Engineer: The target is a Ham1 family protein from Bacillota.

Target sequence: MDILVGTTNRNKVLSVESYLKGYAVNILTPDDLGLQVQIDENGKTPIENAKIKALAYYRASHIPTVAFDSGLYFLDLDDEDVRQPKTHVRRVHGKTLSDEEMIAYYGKLASQFEGRLLAAYRNGCCVVYDEKHIYTYMDNKETARAFAFYLCDKPHKLRTPGWPLDSISIDARSMKYFHDLEKDGDDVSRENSEPKEDAQQLHDYAFLRSFCIKAFHLQ

Starting binder: MSELEKALKQAFKEAKNLDDFEERLEKIKAKYGVGEGKTKKLVQLFAIYHDFSNGNEGLGPNDEPLTEDDKKEIEKFKKQVLDAVDKVISQ

The predicted pose of the binder on its target:
């Protein structure tokens, strides 16, 4: 069975190859097919963006397609709260924020929660098997809470270009800034352990893999 | 096995949900002084184990019954998570 991974991100392709190892599948990319598809990812949710991508690549190829997106959610708020960034983390009120503007914007939001705004990134996924069989997945809120962090209202001095929120992100267990975790020797956020022992990789292998197998009607 | 390791294994085994597990961990941390990195890993592994054990659904509209091969794969993955838990506890 041919399967198209609707992304140019090689890490996502490697993930799908890992998920479907042992199944009778041929994993294809847009590059393998010479596809150049214009995709306007203007969806508000990870599922909407994943669906936009999967449909665009499916319609260009007629190959069953999987696509992914993620979004930032505030876990103490309803998913549809107007303050939820979702897929629009850098784009706020129609404007693309600079790194420092993002720090200021989200820092001000965090101040409304006493400097402890509980946040997590949540995966969205879409499989287009065909035009009549479209399946979606979203990380559930309870499991996402185990990977949650706080945004705070007092920025750290350090800056990582392209990752501005690291300067206001606090580990929910230690209450230390992400920039300070490496000094403790207890930092598990960037652990490069074996894939089966890394908690984030185990999560994705459990839920994204299971979704892909069922959505592609494998076995 | 240390008293700390016994307490952590018991908490993981007996907790009914993530909130209960976190509460048990706070008591263990207060008594034995467990590192924040270890407790974070255990909370994450508990959330995965508990959610995966309670169901392996949420895929689109096709709610298919579990096959015997599905059940075997589920148990294999549960063991993998528990092995990771044992490794974290013993560190």
């Amino acid at each position: 069975m041919d399967i198209l991974v609707g992304t140019t991100n090689r890490n996502k392709v490697l993930s799908v190859e890992s998920y479907l190892k042992g199944y009778a599948v041929n994993i294809l990319t847009p590059d393998d097919l010479g596809l150049q598809v214009q995709i306007d990812e203007n969806g508000k949710t990870p599922i909407e963006n994943a669906k936009i991508k999967a449909l665009a690549y499916y319609r260009a190829s007629h190959i069953p397609t999987v696509a992914f997106d993620s979004g930032l959610y505030f876990l103490d708020l309803d998913d549809e709260d107007v303050r939820q960034p979702k897929t629009h983390v850098r784009r706020v009120h129609g404007k693309t924020l600079s790194d420092e503007e993002m720090i200021a914007y989200y820092g001000k939001l965090a101040s409304q929660f006493e400097g402890r705004l509980l946040a997590a990134y949540r995966n969205g996924c879409c499989v287009v098997y065909d035009e009549k069989h479209i399946y979606t997945y979203m990380d559930n809120k309870e499991t996402a809470r185990a990977f949650a962090f706080y945004l705070c209202d007092k920025p750290h001095k350090l800056r990582t270009p392209g990752w501005p929120l690291d300067s206001i992100s606090i580990d929910a267990r230690s209450m230390k800034y992400f920039h300070d975790l490496e000094k403790d020797g207890d930092d598990v956020s960037r652990e490069n352990s074996e894939p089966k022992e890394d908690a984030q990789q185990l999560h994705d292998y459990a839920f994204l893999r299971s979704f892909c197998i069922k959505a592609f009607h494998l076995q | 096995m240390s008293e700390l390791e016994k307490a952590l294994k018991q908490a993981f085994k007996e907790a009914k949900n993530l909130d209960d597990f976190e509460e048990r961990l706070e008591k263990i941390k207060a008594k034995y002084g467990v590192g924040e990195g270890k407790t974070k890993k255990l909370v994450q592994l508990f959330a995965i184990y508990h959610d995966f054990s309670n169901g392996n659904e949420g895929l689109g509209p096709n709610d298919e019954p579990l096959t015997e091969d599905d059940k075997k794969e589920i148990e294999k993955f549960k063991k993998q998570v528990l092995d990771a838990v044992d490794k974290v506890i013993s560190q």

Analyst: None of these binders has been made or tested, so every structure and binding effect here is a prediction.

Engineer: What does T39L+P61L+F77H do to the starting binder?

Analyst: It scores far above the start and becomes the template for further mutations. In the binder's loop, P61 touches only target Y135, whereas L61 also reaches F211, K214 and A215, plausibly filling a largely nonpolar patch. On binder helix 3, L39 rests against target R173, which threonine only grazes. On helix 4, H77 keeps target Y205 and A206 but loses L202. The gain comes despite lost salt bridges to target R145 and a lost hydrogen bond from binder Q44, and no single mutation can be credited.

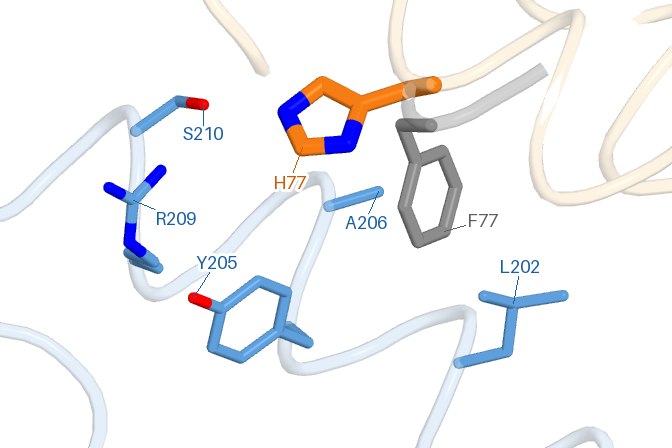
F77H beside target L202, Y205, A206, R209 and S210, with the old side chain gray, the new one orange and target residues blue. Only one of the repeated predictions is pictured each time, with dashes for its possible hydrogen bonds; some don't hold up in repeat predictions, and the text doesn't count them.

Engineer: How does Q44H+L61Y compare with that template?

Analyst: It is predicted to bind much more weakly. On binder helix 3, H44 stays against target F147 and A199 and adds a hydrogen bond to the A146 backbone. Binder Y61 hydrogen-bonds to target S210 but leaves Y135 and A215. Tyrosine may fit that patch less well than leucine, though either mutation could be responsible.

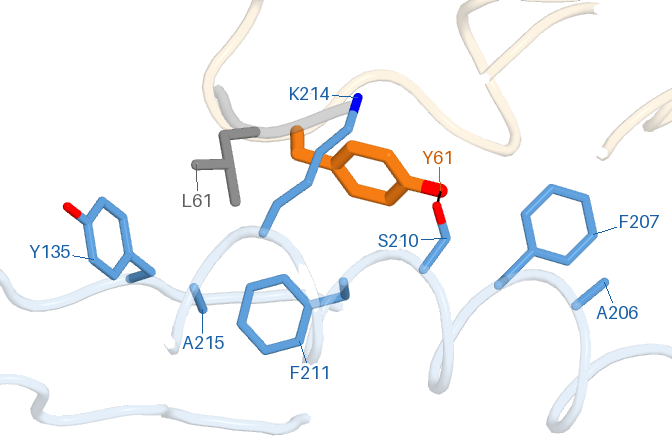
L61Y among target Y135, S210, F211, K214 and A215.

Engineer: What about I48Q+L59F+N62T?

Analyst: That design scores far below the template. It has no reliable modelled placement, so only the old contacts can be read. Binder I48, on helix 3, lies against target A199 and H203. In the loop, binder L59 meets target S210 and K214, while N62 skims target T136. Making position 48 polar or enlarging 59 might spoil the packing.

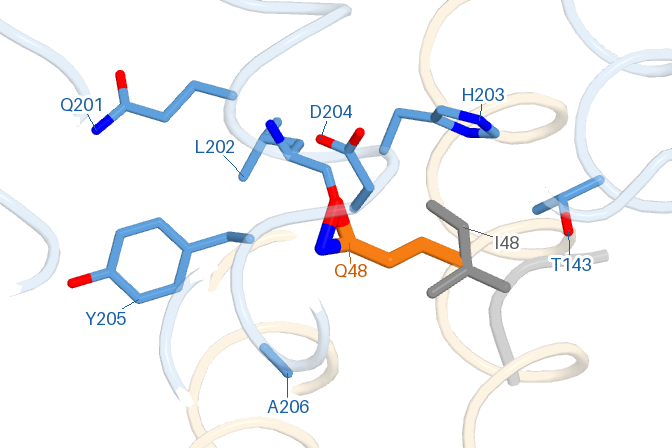
I48Q with target T143, L202, H203 and A206.

Engineer: And D51Q alone?

Analyst: It is predicted to stabilize the complex, and it joins the template. On binder helix 3, glutamine preserves aspartate's hydrogen bond to target T143 and its contact with F207, and also leans on N140. A longer, neutral side chain probably sits more comfortably beside an aromatic ring than a carboxylate does. Nearby, binder Q44 regains its hydrogen bond to the target A146 backbone, and binder I48 trades target A199 for F207.

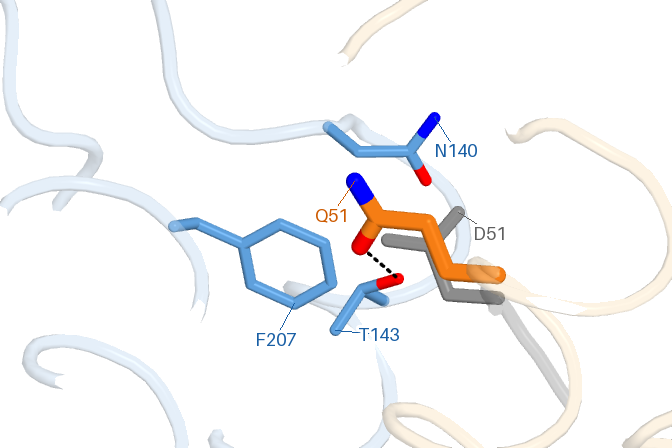
D51Q with target N140, T143 and F207.

Engineer: With Q51 in place, what happens with A47L+L61F?

Analyst: The pair is expected to hurt badly. Binder A47, on helix 3, tucks against target T143, while the larger leucine meets A146 instead, and binder V43 loses its own contact there. Binder F61 touches the same target residues as leucine. Crowding at either site is possible, but the contacts do not clearly explain so large a drop.

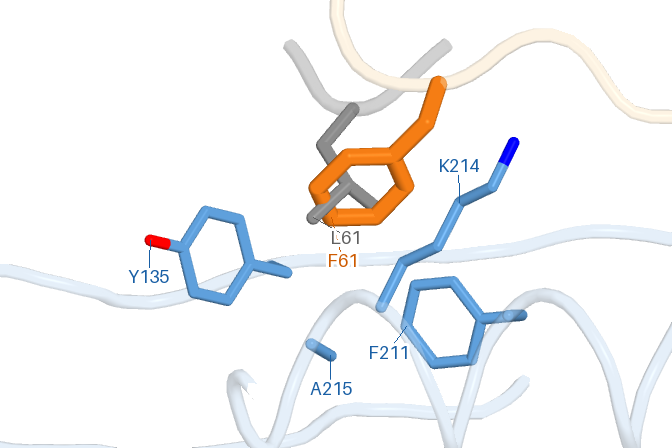
L61F with target Y135, F211, K214 and A215.

Engineer: Where does Q44Y+L61I+Q80F land?

Analyst: Far below the template. Binder Y44 retains glutamine's packing but not its hydrogen bond to the target A146 backbone. Binder I61, branched closer to the main chain than leucine, no longer reaches target F211. On helix 4, binder F80 finds target L202 where glutamine has no lasting partner. Either loss might outweigh that addition.

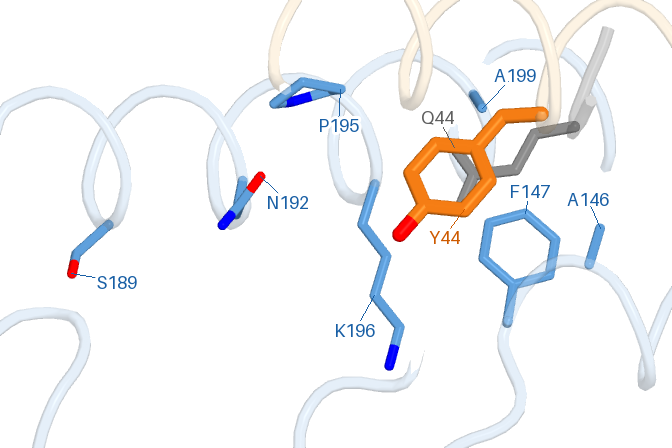
Q44Y near target A146, F147, K196 and A199.

Engineer: What is the prediction for E36M+H77Y?

Analyst: It is predicted to bind more weakly. On binder helix 3, M36 still lies against target R173 but cannot form glutamate's salt bridge. Binder H77, which in this template touches target A206 and hydrogen-bonds to S210, gives way to a tyrosine that also meets Y205 and hydrogen-bonds to R209. The lost charge pair may matter more than those gains, although the mutations are not separated.

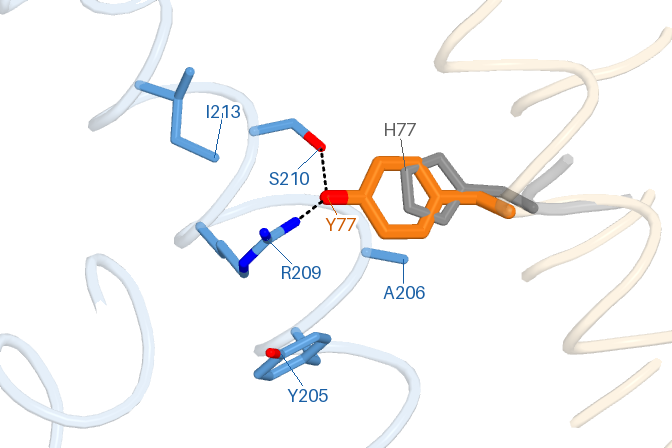
H77Y alongside target Y205, A206, R209 and S210.

Engineer: How about L39F+L59A+L61Q?

Analyst: This combination is predicted to be severely damaging, and it yields no trustworthy bound arrangement. In the template, binder L39 rests on target R173, binder L59 on target F207, and binder L61 on the patch around target Y135 and F211. Shortening one loop leucine and making the other polar would presumably strip away nonpolar packing, though F39 may contribute too.

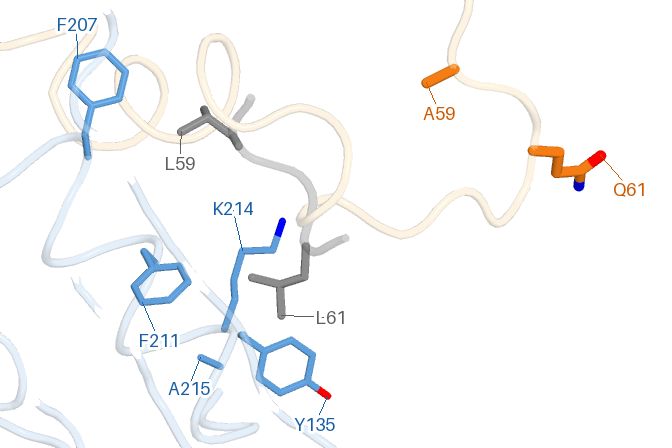
L61Q and L59A laid onto the template's pose, with target Y135, F207, F211, K214 and A215.

Engineer: What does K40Q+E64D+D86N do?

Analyst: It scores about level with the template, which stays as it is. On binder helix 3, K40 forms a salt bridge with target D171 and touches R173. Glutamine hydrogen-bonds to D171 instead, which may be an adequate substitute. Binder positions 64, in the loop, and 86, on helix 4, make no persistent target contact before or after.

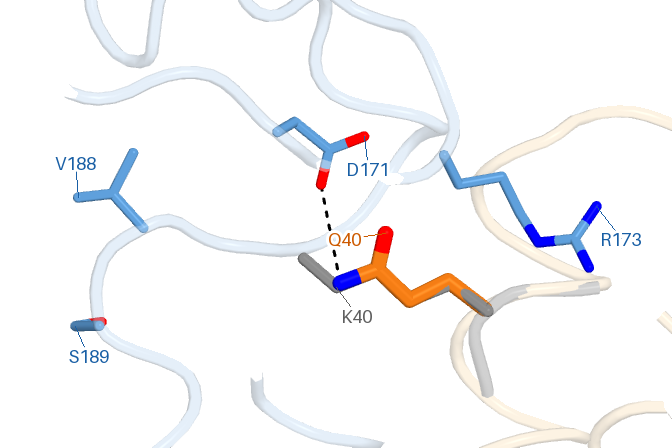
K40Q with target D171, R173, V188 and S189.

Engineer: And D69E?

Analyst: It is predicted to be tolerated, with no real gain, and is not kept. Either acid at this binder helix 4 position only brushes target Q219, so the extra length probably has little to act on.

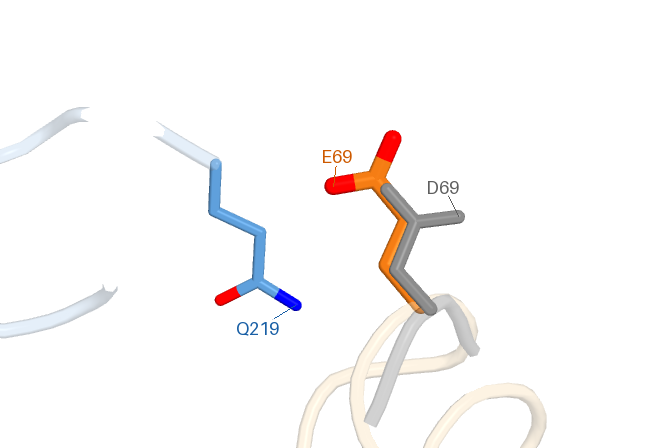
D69E beside target Q219.

Engineer: What comes of Q80M?

Analyst: Predicted binding is essentially unchanged, so the template keeps glutamine. Methionine gives binder position 80 a nonpolar contact with target Y205, and binder I48 picks up target F147, but these additions bring no evident benefit.

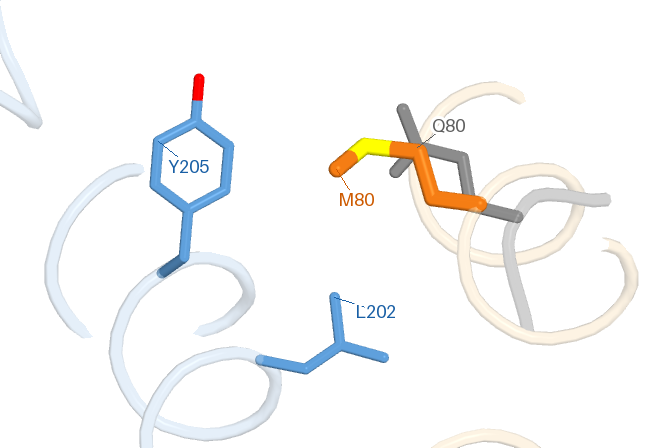
Q80M with target L202 and Y205.

Engineer: How does Q44F fare?

Analyst: It is predicted to destabilize the complex greatly. Binder F44 covers target A146, F147 and A199 as glutamine does, but cannot hydrogen-bond to the A146 backbone, and binder E36 loses its packing against target R173. The site seems to prefer a slender, flexible amide. The hydrogen bond may not be the whole story, since H44 makes one in a design that also scores poorly.

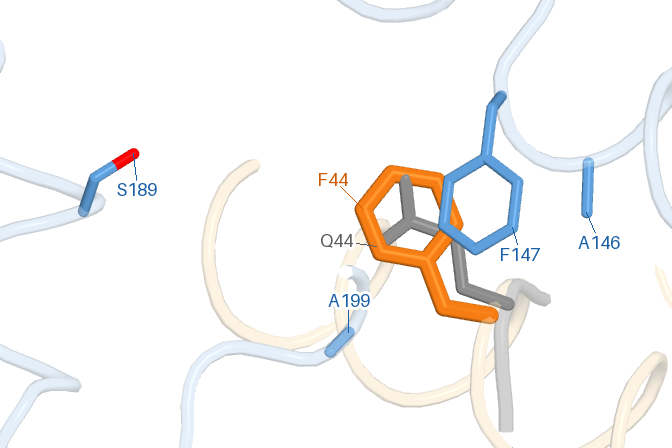
Q44F among target A146, F147, S189 and A199.

Engineer: What about E26D?

Analyst: It is expected neither to help nor to hurt, and the template is unchanged. On binder helix 2, the shorter acid still forms the salt bridge with target R173. Binder K29 no longer sits close to that like-charged arginine, with no apparent benefit.

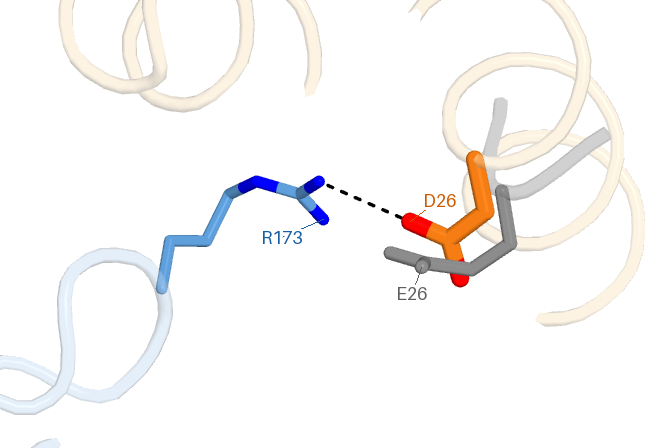
E26D next to target R173.

Engineer: And K40A+Q44L+F52V?

Analyst: Much weaker binding is predicted. All three lie on binder helix 3. A40 gives up the salt bridge to target D171. L44 adds target K196 to its neighbors but forfeits the backbone hydrogen bond. V52 holds target F207 and lets go of A206. Binder V43 and A47 also lose their packing. The result resembles Q44F, though the blame cannot be assigned to position 44 alone.

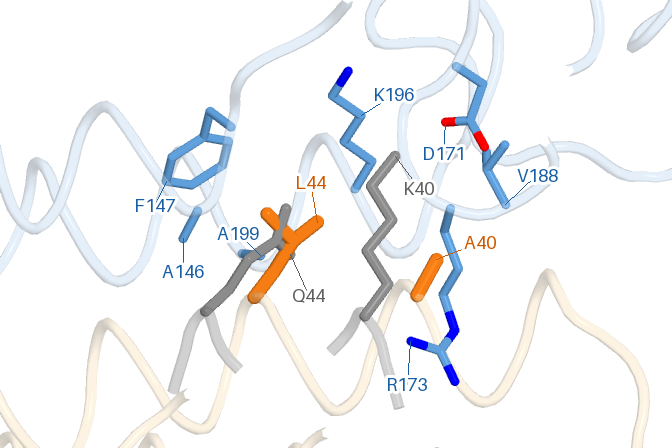
Q44L and K40A with target A146, F147, D171, R173, K196 and A199.

Engineer: What does F52L+Q80M give?

Analyst: It is predicted to bind more tightly, and both mutations enter the template. Binder L52 keeps target F207 while releasing A206, binder M80 now lies across target L202 and Y205, and binder L59 gains target S210. Since Q80M alone makes no difference, the benefit appears to need F52L, by itself or together with methionine. Perhaps leucine lets its neighbors settle closer than phenylalanine does while retaining more bulk than valine.

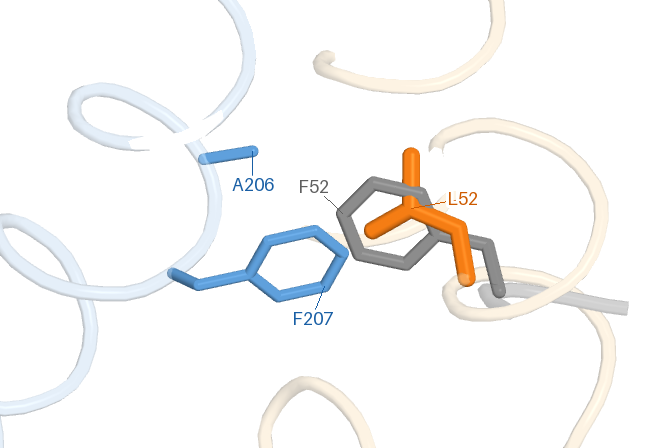
F52L with target A206 and F207.

Engineer: Which design is best overall?

Analyst: That one, which carries T39L+D51Q+F52L+P61L+F77H+Q80M. It scores far above the start, and its interface is modelled with confidence.

Final binder: MSELEKALKQAFKEAKNLDDFEERLEKIKAKYGVGEGKLKKLVQLFAIYHQLSNGNEGLGLNDEPLTEDDKKEIEKHKKMVLDAVDKVISQ

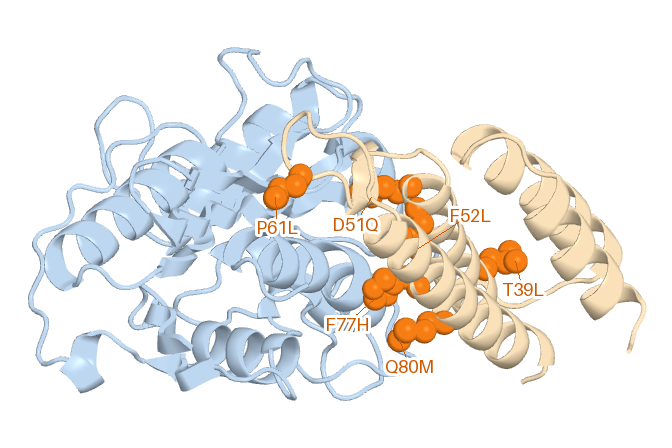
The whole final complex, with the target pale blue, the binder pale orange and side chains that differ from the start as orange spheres.

Engineer: So what does this target want from a binder?

Analyst: The predictions favor medium-sized nonpolar side chains along the target helix that carries L202, Y205, F207 and F211. Binder I48, L52, L59, L61 and M80 supply them, with H77 adding a hydrogen bond to target S210. Against target T143 and A146, they favor neutral amides at binder positions 51 and 44, the preferences best supported by single mutations, with small A47 between them. Around target R173, the favored design keeps binder acids E22, E26 and E36 along with L39. Aspartate also serves at binder 26, and either lysine or glutamine at 40 appears to suit target D171.

The clearest thing to avoid is replacing binder Q44, as every design that does so scores far below its template. The same holds for swapping binder L61 for an aromatic, isoleucine or glutamine, although those mutations always come with others. On similarly mixed evidence, the predictions disfavor enlarging binder A47, making I48 polar or removing the charge of E36. Extra contacts alone do not reliably improve predicted binding.